# Binder substitutions against an archaeal thiamine-binding protein domain-containing protein

The site on this archaeal thiamine-binding protein domain-containing protein poses a mixed chemical problem. Leucine, valine, proline and methionine side chains lie among charged residues and loop backbone, so a binder must cover nonpolar surface without stranding the polar groups beside it.

Target sequence: MVIVEFVIVPLGEKSLSRYVAEVVKLLERKGVKYQLTPMATIIEVPTVKEAFAIIEEAHELMFRLGAERVSTTVRIDDRRDKERHMEDKVKSVMAKVRGEDEGSRSGH

Starting minibinder, 89 residues: GRRERIFDYFLRFFLLFEQYAVPAEEGEDVSDPVADMRGVIDEYARESPVNAGRLQRILDTALSLPPDPASRERVRAAIRADYAAALNQ

Folding the sequences together gives this model.
Amino acid sequence: MVIVEFVIVPLGEKSLSRYVAEVVKLLERKGVKYQLTPMATIIEVPTVKEAFAIIEEAHELMFRLGAERVSTTVRIDDRRDKERHMEDKVKSVMAKVRGEDEGSRSGH
Amino acid sequence: GRRERIFDYFLRFFLLFEQYAVPAEEGEDVSDPVADMRGVIDEYARESPVNAGRLQRILDTALSLPPDPASRERVRAAIRADYAAALNQ
């Protein structure tokens, strides 16, 4: 199980919500388990190879939509020591954003 | 609904911040992401002055900080925190 967090930013573009909507459509067409947050798109895939294939396709989609420069940031969490899912990672990140874990141990 | 509007404004603001945060080479980018972020804030103020005020303070902070990775991450953390706060009010 691989959980991937990515941000794809078409540089020099103003209508950014259109680009995000097209990435979501791509993920839906491919049947990818995903969650969209304002700060990142999170996907769950079986392998790192599949993760990179999806990210490459989403990145290239930005150019097909008219972007001329794209900045993509990717974080891959390939945890094989225990079972973990996208919902657990998003919950942990949101707890840190709210400061709920300050001075305490993570609860996962 | 309300949750969807919060999502939309924070998404629009965050992506413009990311355009601002990526280092530009001389003369390369002609867009003004700061002006665009101000536009999002002004639009949002018509619906939620409180949340628009949150985004305005983040923008002021971003403009006061140097363009290094640690400063950029502090701004991202502030955006995440204020999004969570907006959802819970």
């Amino acid at each position: 199980m691989v959980i991937v967090e990515f941000v794809i930013v078409p540089l020099g573009e103003k209508s950014l919500s259109r680009y995000v909507a097209e990435v979501v459509k791509l993920l839906e067409r491919k049947g990818v388990k995903y969650q969209l947050t304002p700060m990142a798109t999170i996907i769950e895939v079986p392998t790192v190879k599949e993760a990179f294939a999806i990210i490459e396709e989403a990145h290239e989609l930005m150019f097909r939509l008219g972007a001329e420069r794209v900045s993509t940031t990717v974080r891959i969490d390939d945890r094989r020591d225990k079972e973990r899912h996208m919902e657990d990672k998003v919950k942990s990140v949101m707890a840190k954003v709210r400061g709920e874990d300050e001075g305490s141990r993570s609860g996962h | 609904g309300r949750r969807e509007r919060i999502f939309d404004y924070f998404l629009r603001f965050f992506l413009l911040f990311e355009q601002y945060a990526v280092p530009a080479e001389e003369g390369e980018d002609v867009s003004d992401p700061v002006a665009d972020m101000r536009g999002v804030i002004d639009e949002y103020a018509r619906e939620s002055p409180v949340n628009a005020g949150r985004l305005q303070r983040i923008l002021d902070t971003a403009l006061s900080l140097p363009p290094d990775p640690a400063s950029r991450e502090r701004v991202r953390a502030a955006i995440r925190a204020d999004y969570a706060a907006a959802l819970n009010q």

All structures and binding outcomes here come from computation, and none has been measured. Each design applies substitutions to the incumbent, the best binder so far, and is compared with it.

## Design 1: p.Ala24Gly and p.Ser31Glu

The variant with p.Ala24Gly and p.Ser31Glu has weaker predicted binding than the starting incumbent. Originally, binder Ala24 only grazes target Arg69, and binder Ser31 target Gly12. The variant cannot be placed reliably, so its contacts offer no explanation, though glycine may loosen helix 1.

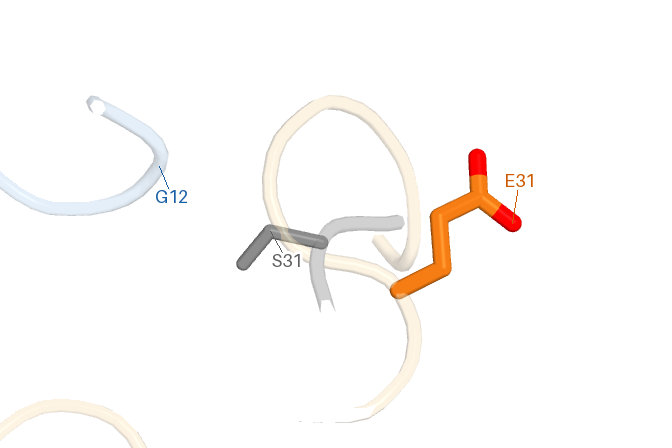
Binder p.Ser31Glu beside target Gly12, with the old side chain gray, the new one orange and the target blue. These views use one predicted model apiece and draw its polar contacts as dashes; the discussion ignores those that don't recur across predictions.

## Design 2: p.Phe14Met

Compared with the incumbent, the binder carrying p.Phe14Met shows a large gain in predicted affinity and replaces it. Both side chains rest against target Met39, but flexible methionine plausibly fits where a rigid ring crowds. Further along helix 1, binder Val22 reaches target Ser71, and target Arg69 trades a hydrogen bond with the backbone of binder Pro23 for a salt bridge with binder Glu26.

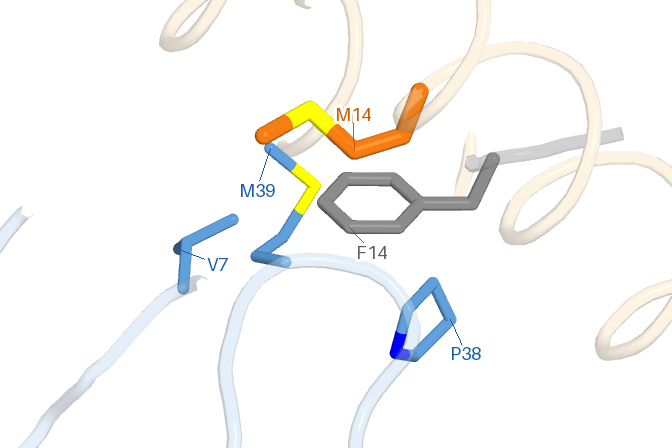
Binder p.Phe14Met with target Val7, Pro38 and Met39.

## Design 3: p.Leu11Ser, p.Glu26Asp and p.Glu28Ile

With p.Leu11Ser, p.Glu26Asp and p.Glu28Ile, the binder is expected to bind far less avidly. Serine keeps leucine's contact with target Pro38 but falls short of target Val20. Aspartate preserves a salt bridge to target Arg69, whereas isoleucine forfeits one, and binder Leu16 leaves target Leu16. Lost nonpolar cover and lost charge pairing could both contribute.

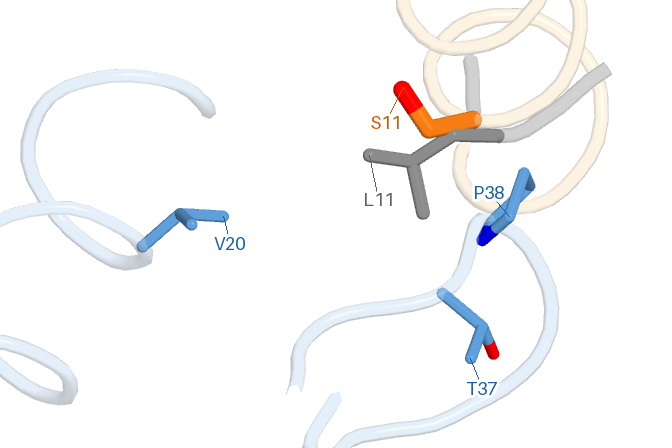
Binder p.Leu11Ser with target Val20, Thr37 and Pro38.

## Design 4: p.Leu11Gln, p.Val22Thr and p.Arg80Ala

For the variant combining p.Leu11Gln, p.Val22Thr and p.Arg80Ala, modelled binding is much weaker than the incumbent's. Binder residue 11 shifts from target Val20 to target Leu16, threonine loses target Ser71, and alanine still meets target Met39. Salt bridges from binder Glu26 to target Arg69 and binder Asp36 to target Lys14 disappear. Placing polar groups against nonpolar surface is a likely cost.

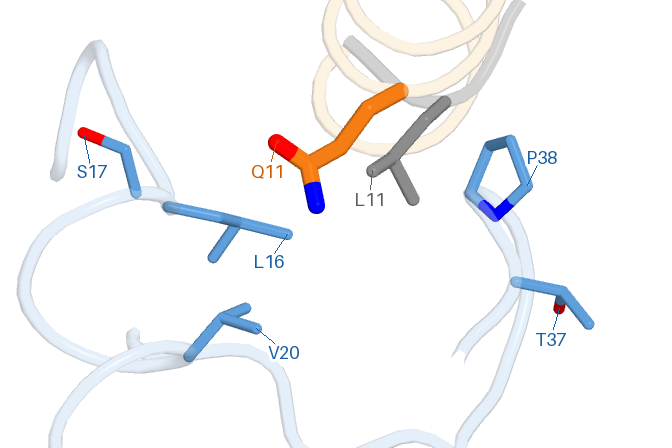
Binder p.Leu11Gln with target Leu16, Val20 and Pro38.

## Design 5: p.Val22Ile and p.Arg80Ala

Relative to the incumbent, p.Val22Ile with p.Arg80Ala brings a loss of computed affinity. Isoleucine retains valine's contact with target Leu11 but not with target Ser71. In helix 4, alanine touches target Met39 as arginine does. This pairing alone cannot assign the loss to either substitution.

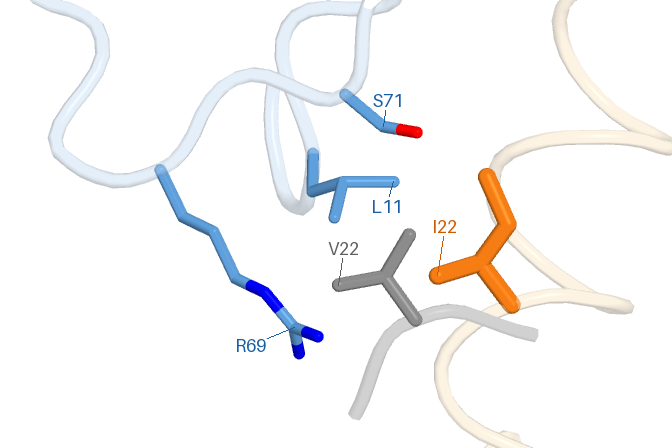
Binder p.Val22Ile with target Leu11, Arg69 and Ser71.

## Design 6: p.Arg2Met and p.Glu26Pro

With p.Arg2Met and p.Glu26Pro, the binder is predicted to hold the target far less tightly. Binder residue 2 makes no lasting contact in either form. Proline removes the Glu26 salt bridge to target Arg69 and, lacking a backbone amide hydrogen, may distort the end of helix 1. Binder Ile79 also loses target Met39.

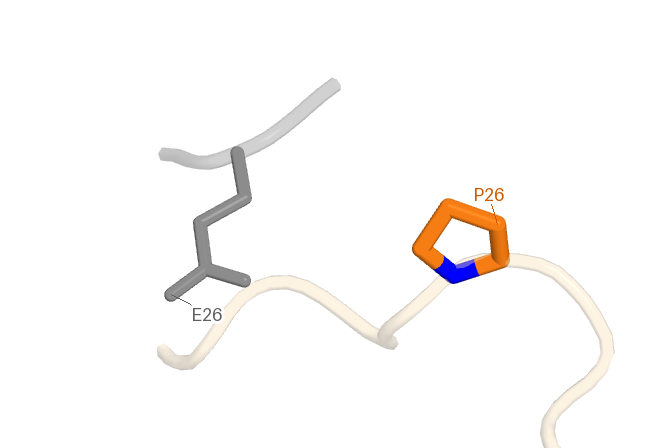
Binder p.Glu26Pro, with the old binder laid onto the new pose and no target residue near enough to draw.

## Design 7: p.Phe10Trp, p.Leu11Thr and p.Gln19Trp

The p.Phe10Trp, p.Leu11Thr and p.Gln19Trp variant has far weaker computed binding than the incumbent. Beforehand, binder Phe10 and Leu11 cover target Pro38, while binder Gln19 hydrogen-bonds to the backbone of target Pro10 and Glu13. No trustworthy arrangement emerges afterwards. Tryptophan probably cannot reproduce glutamine's bonding, but any of the substitutions could be responsible.

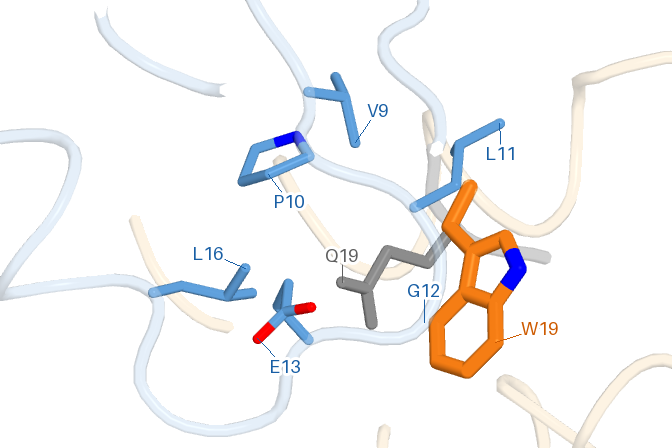
Binder p.Gln19Trp with target Val9 through Glu13 and Leu16.

## Design 8: p.Val22Ile

Against the incumbent, the binder carrying only p.Val22Ile loses predicted affinity. Contact with target Leu11 again survives while that with target Ser71 goes. The extra carbon seems awkward in these surroundings, and could suffice to explain design 5.

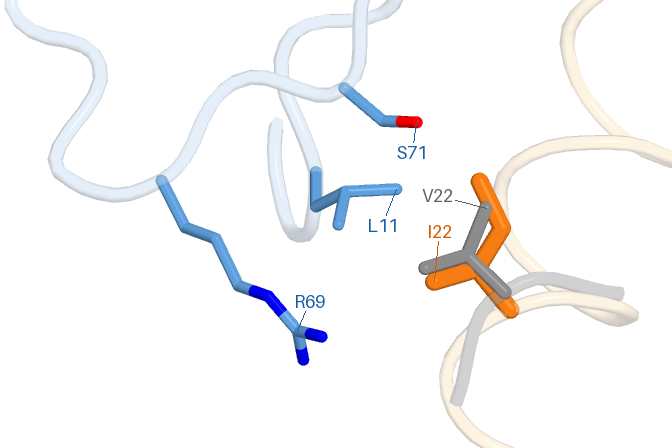
Binder p.Val22Ile beside target Leu11, Arg69 and Ser71.

## Design 9: p.Met14Asn, p.Val22Ile and p.Pro23Leu

With p.Met14Asn, p.Val22Ile and p.Pro23Leu, the binder is expected to bind more avidly, and all three are carried forward. Asparagine stays against target Met39 and adds a hydrogen bond to the backbone of target Pro38. Isoleucine covers target Val9 and Leu11. Leucine also settles on target Leu11, whereas proline only brushes target Arg69.

Binder Asp8 gains a hydrogen bond to target Ser17, although binder Gln19 leaves target Leu16 and binder Glu28 loses its salt bridge to target Arg69. Since isoleucine alone is unfavorable, its companions presumably either improve its fit or outweigh its cost.

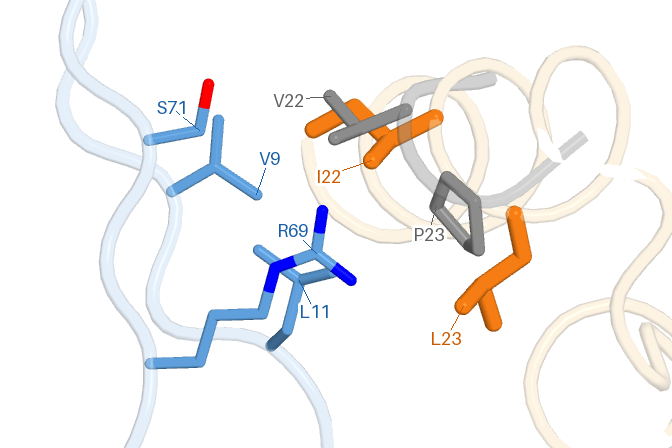
Binder p.Val22Ile and p.Pro23Leu with target Val9, Leu11, Arg69 and Ser71.

## Design 10: p.Leu11Gln

Modelled binding of the p.Leu11Gln variant is weaker than that of the new incumbent. Glutamine still touches target Val20 and Pro38, but binder Asp8 loses its bond to target Ser17. An amide probably pays a price for shedding water against these nonpolar partners, which leucine avoids.

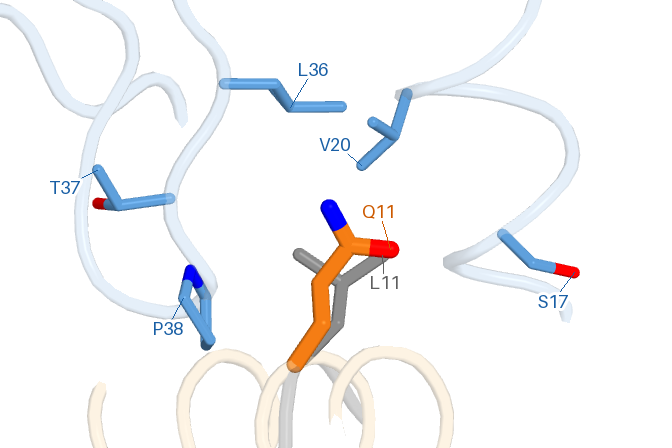
Binder p.Leu11Gln with target Ser17, Val20 and Pro38.

## Design 11: p.Leu16Phe and p.Arg80Ala

Compared with the incumbent, the binder carrying p.Leu16Phe and p.Arg80Ala gains predicted affinity and takes its place. Phenylalanine keeps the contact with target Leu16 and extends to target Lys14, whose long hydrocarbon stem can suit a ring. Alanine maintains contact with target Met39. The broader packing suggests phenylalanine helps, but neither substitution is tested alone.

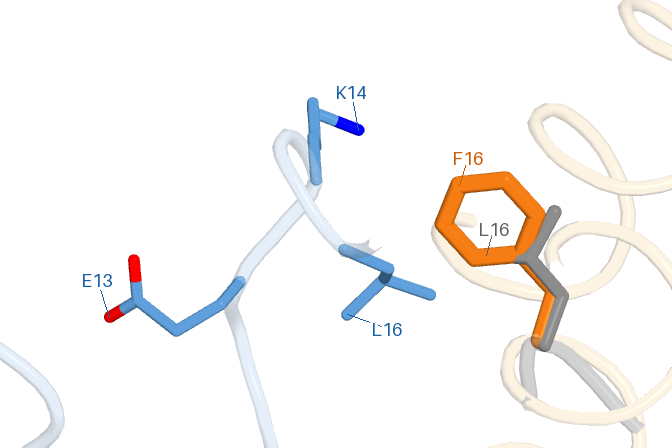
Binder p.Leu16Phe with target Glu13, Lys14 and Leu16.

## Design 12: p.Phe16Arg, p.Ala24Gly and p.Asp32Glu

With p.Phe16Arg, p.Ala24Gly and p.Asp32Glu, the binder is predicted to bind less avidly. Arginine keeps target Leu16 but loses target Lys14, perhaps through charge repulsion. Binder Asp8, Asn14 and Gln19 lose hydrogen bonds to target Ser17, Pro38 and Glu13, respectively. Binder positions 24 and 32 have no persistent target partner before or after, though indirect effects remain possible.

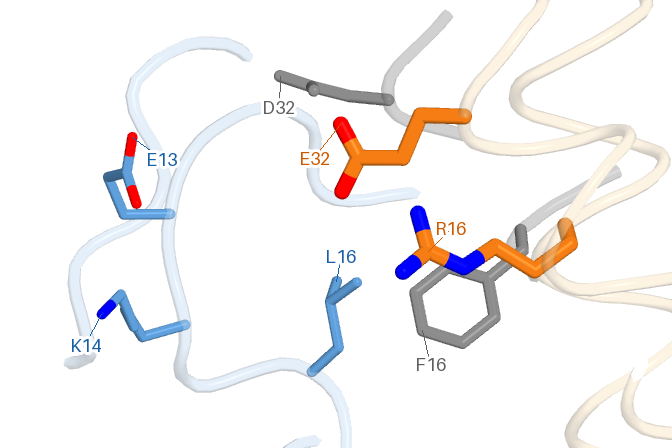
Binder p.Phe16Arg and p.Asp32Glu with target Glu13, Lys14 and Leu16.

## Design 13: p.Phe7Met and p.Ile79Val

For the p.Phe7Met and p.Ile79Val variant, computed binding is about on par with the incumbent, which stays. Methionine covers target Leu36, Thr37 and Pro38 as phenylalanine does, and valine retains target Met39. Binder Leu11 gains target Leu36, while binder Asn14 shifts its packing from target Met39 to Pro38. These nonpolar replacements appear to do much the same job.

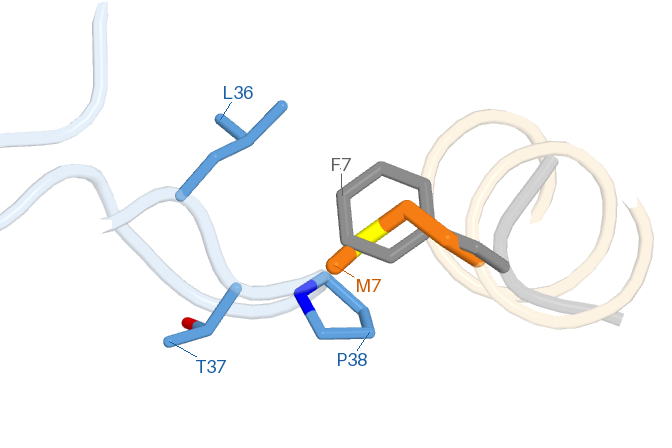
Binder p.Phe7Met with target Leu36, Thr37 and Pro38.

## Design 14: p.Leu11Pro

Relative to the incumbent, p.Leu11Pro causes a large loss of predicted affinity. Proline keeps target Pro38 but exchanges target Val20 for Leu16. Binder Ile22 gains target Ser71, yet binder Phe16 leaves target Leu16, and hydrogen bonds from binder Asp8 to target Ser17 and binder Arg76 to the target Met39 backbone vanish. Such scattered changes suggest that proline distorts helix 1.

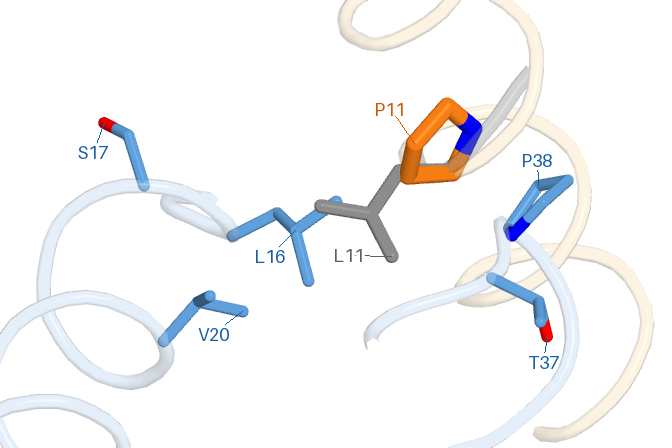
Binder p.Leu11Pro with target Leu16, Ser17, Val20 and Pro38.

## Design 15: p.Leu11Gln, p.Asp32Gly and p.Ala80Arg

With p.Leu11Gln, p.Asp32Gly and p.Ala80Arg, the binder is expected to bind less tightly. Glutamine trades target Val20 for Leu16, binder Phe16 loses target Leu16, and binder Asp8 and Asn14 lose their hydrogen bonds to the target. Binder residue 32 remains uninvolved in steady contacts. New salt bridges, from binder Arg80 to target Glu5 and binder Glu73 to target Arg75, apparently fail to compensate.

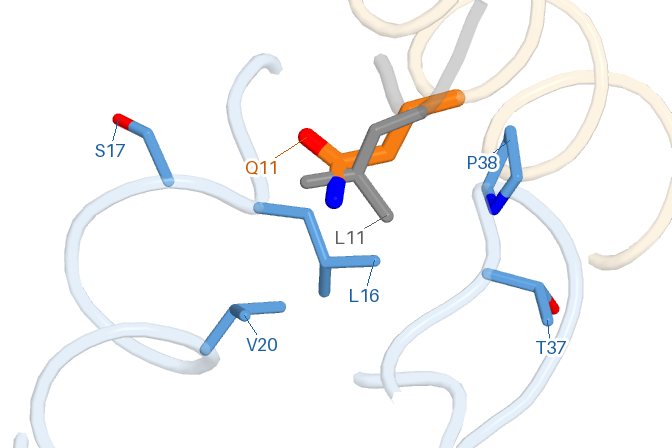
Binder p.Leu11Gln beside target Leu16, Ser17, Val20 and Pro38.

## Design 16: p.Leu15Tyr, p.Phe16Tyr and p.Asp32Glu

The variant with p.Leu15Tyr, p.Phe16Tyr and p.Asp32Glu has weaker modelled binding than the incumbent. Binder Tyr15 adds target Val7 and Val20 to the existing contact with target Leu16. Binder Tyr16 keeps phenylalanine's packing and hydrogen-bonds to the target Lys14 backbone, while binder residue 32 still lacks a steady partner. However, binder Arg76 loses both its packing and its hydrogen bond with target Met39. The extra bulk may displace helix 4, though the contacts explain the result only partly.

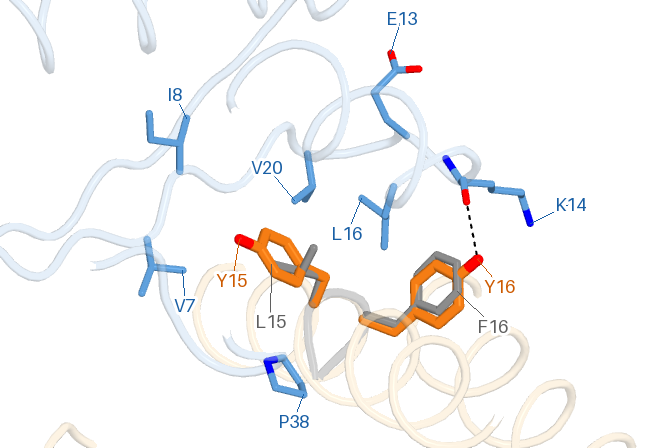
Binder p.Leu15Tyr and p.Phe16Tyr with target Val7, Lys14, Leu16 and Val20.

## The resulting binder: p.Phe14Asn, p.Leu16Phe, p.Val22Ile, p.Pro23Leu and p.Arg80Ala

Design 11, which builds on designs 2 and 9, is the best overall. Its interface is modelled with confidence, and its predicted binding is far stronger than the starting binder's.

Final sequence: GRRERIFDYFLRFNLFFEQYAILAEEGEDVSDPVADMRGVIDEYARESPVNAGRLQRILDTALSLPPDPASRERVRAAIAADYAAALNQ

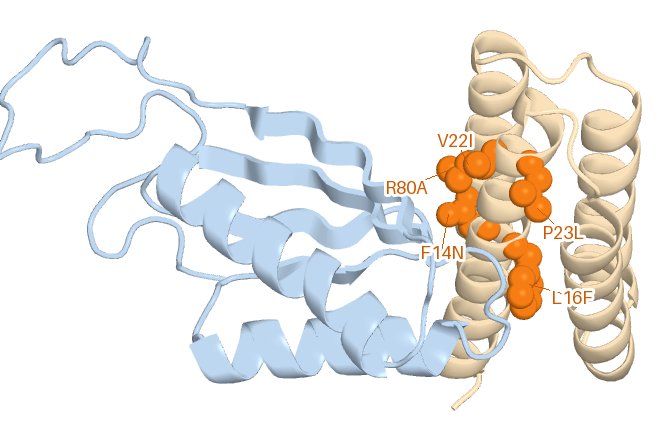
The whole final complex, with the target pale blue, the binder pale orange and side chains differing from the start as orange spheres.

The predictions favor an interface carried by helix 1, with nonpolar binder residues 7, 10 and 11 gathered around target Pro38. Leucine is preferred at binder position 11, while position 7 appears to accept phenylalanine or methionine. Binder position 14 favors something slimmer than phenylalanine: methionine, or asparagine bonding to the target backbone. Binder Leu15 and Phe16 cover target Leu16, and binder Ile22 and Leu23 cover target Leu11, although Ile22 is favored only in company with Asn14 and Leu23.

Around this core, the favored design pairs binder Gln19 with target loop backbone, and acidic binder Asp8, Glu26 and Asp36 with target Ser17, Arg69 and Lys14, respectively. Helix 4 covers target Met39 through binder Arg76, Ile79 and Ala80. The predictions argue against polar residues or proline at binder position 11. Less directly, because they come with other substitutions, proline at 26, arginine at 16, tryptophan at 19 and paired tyrosines at 15 and 16 are also disfavored in the binder.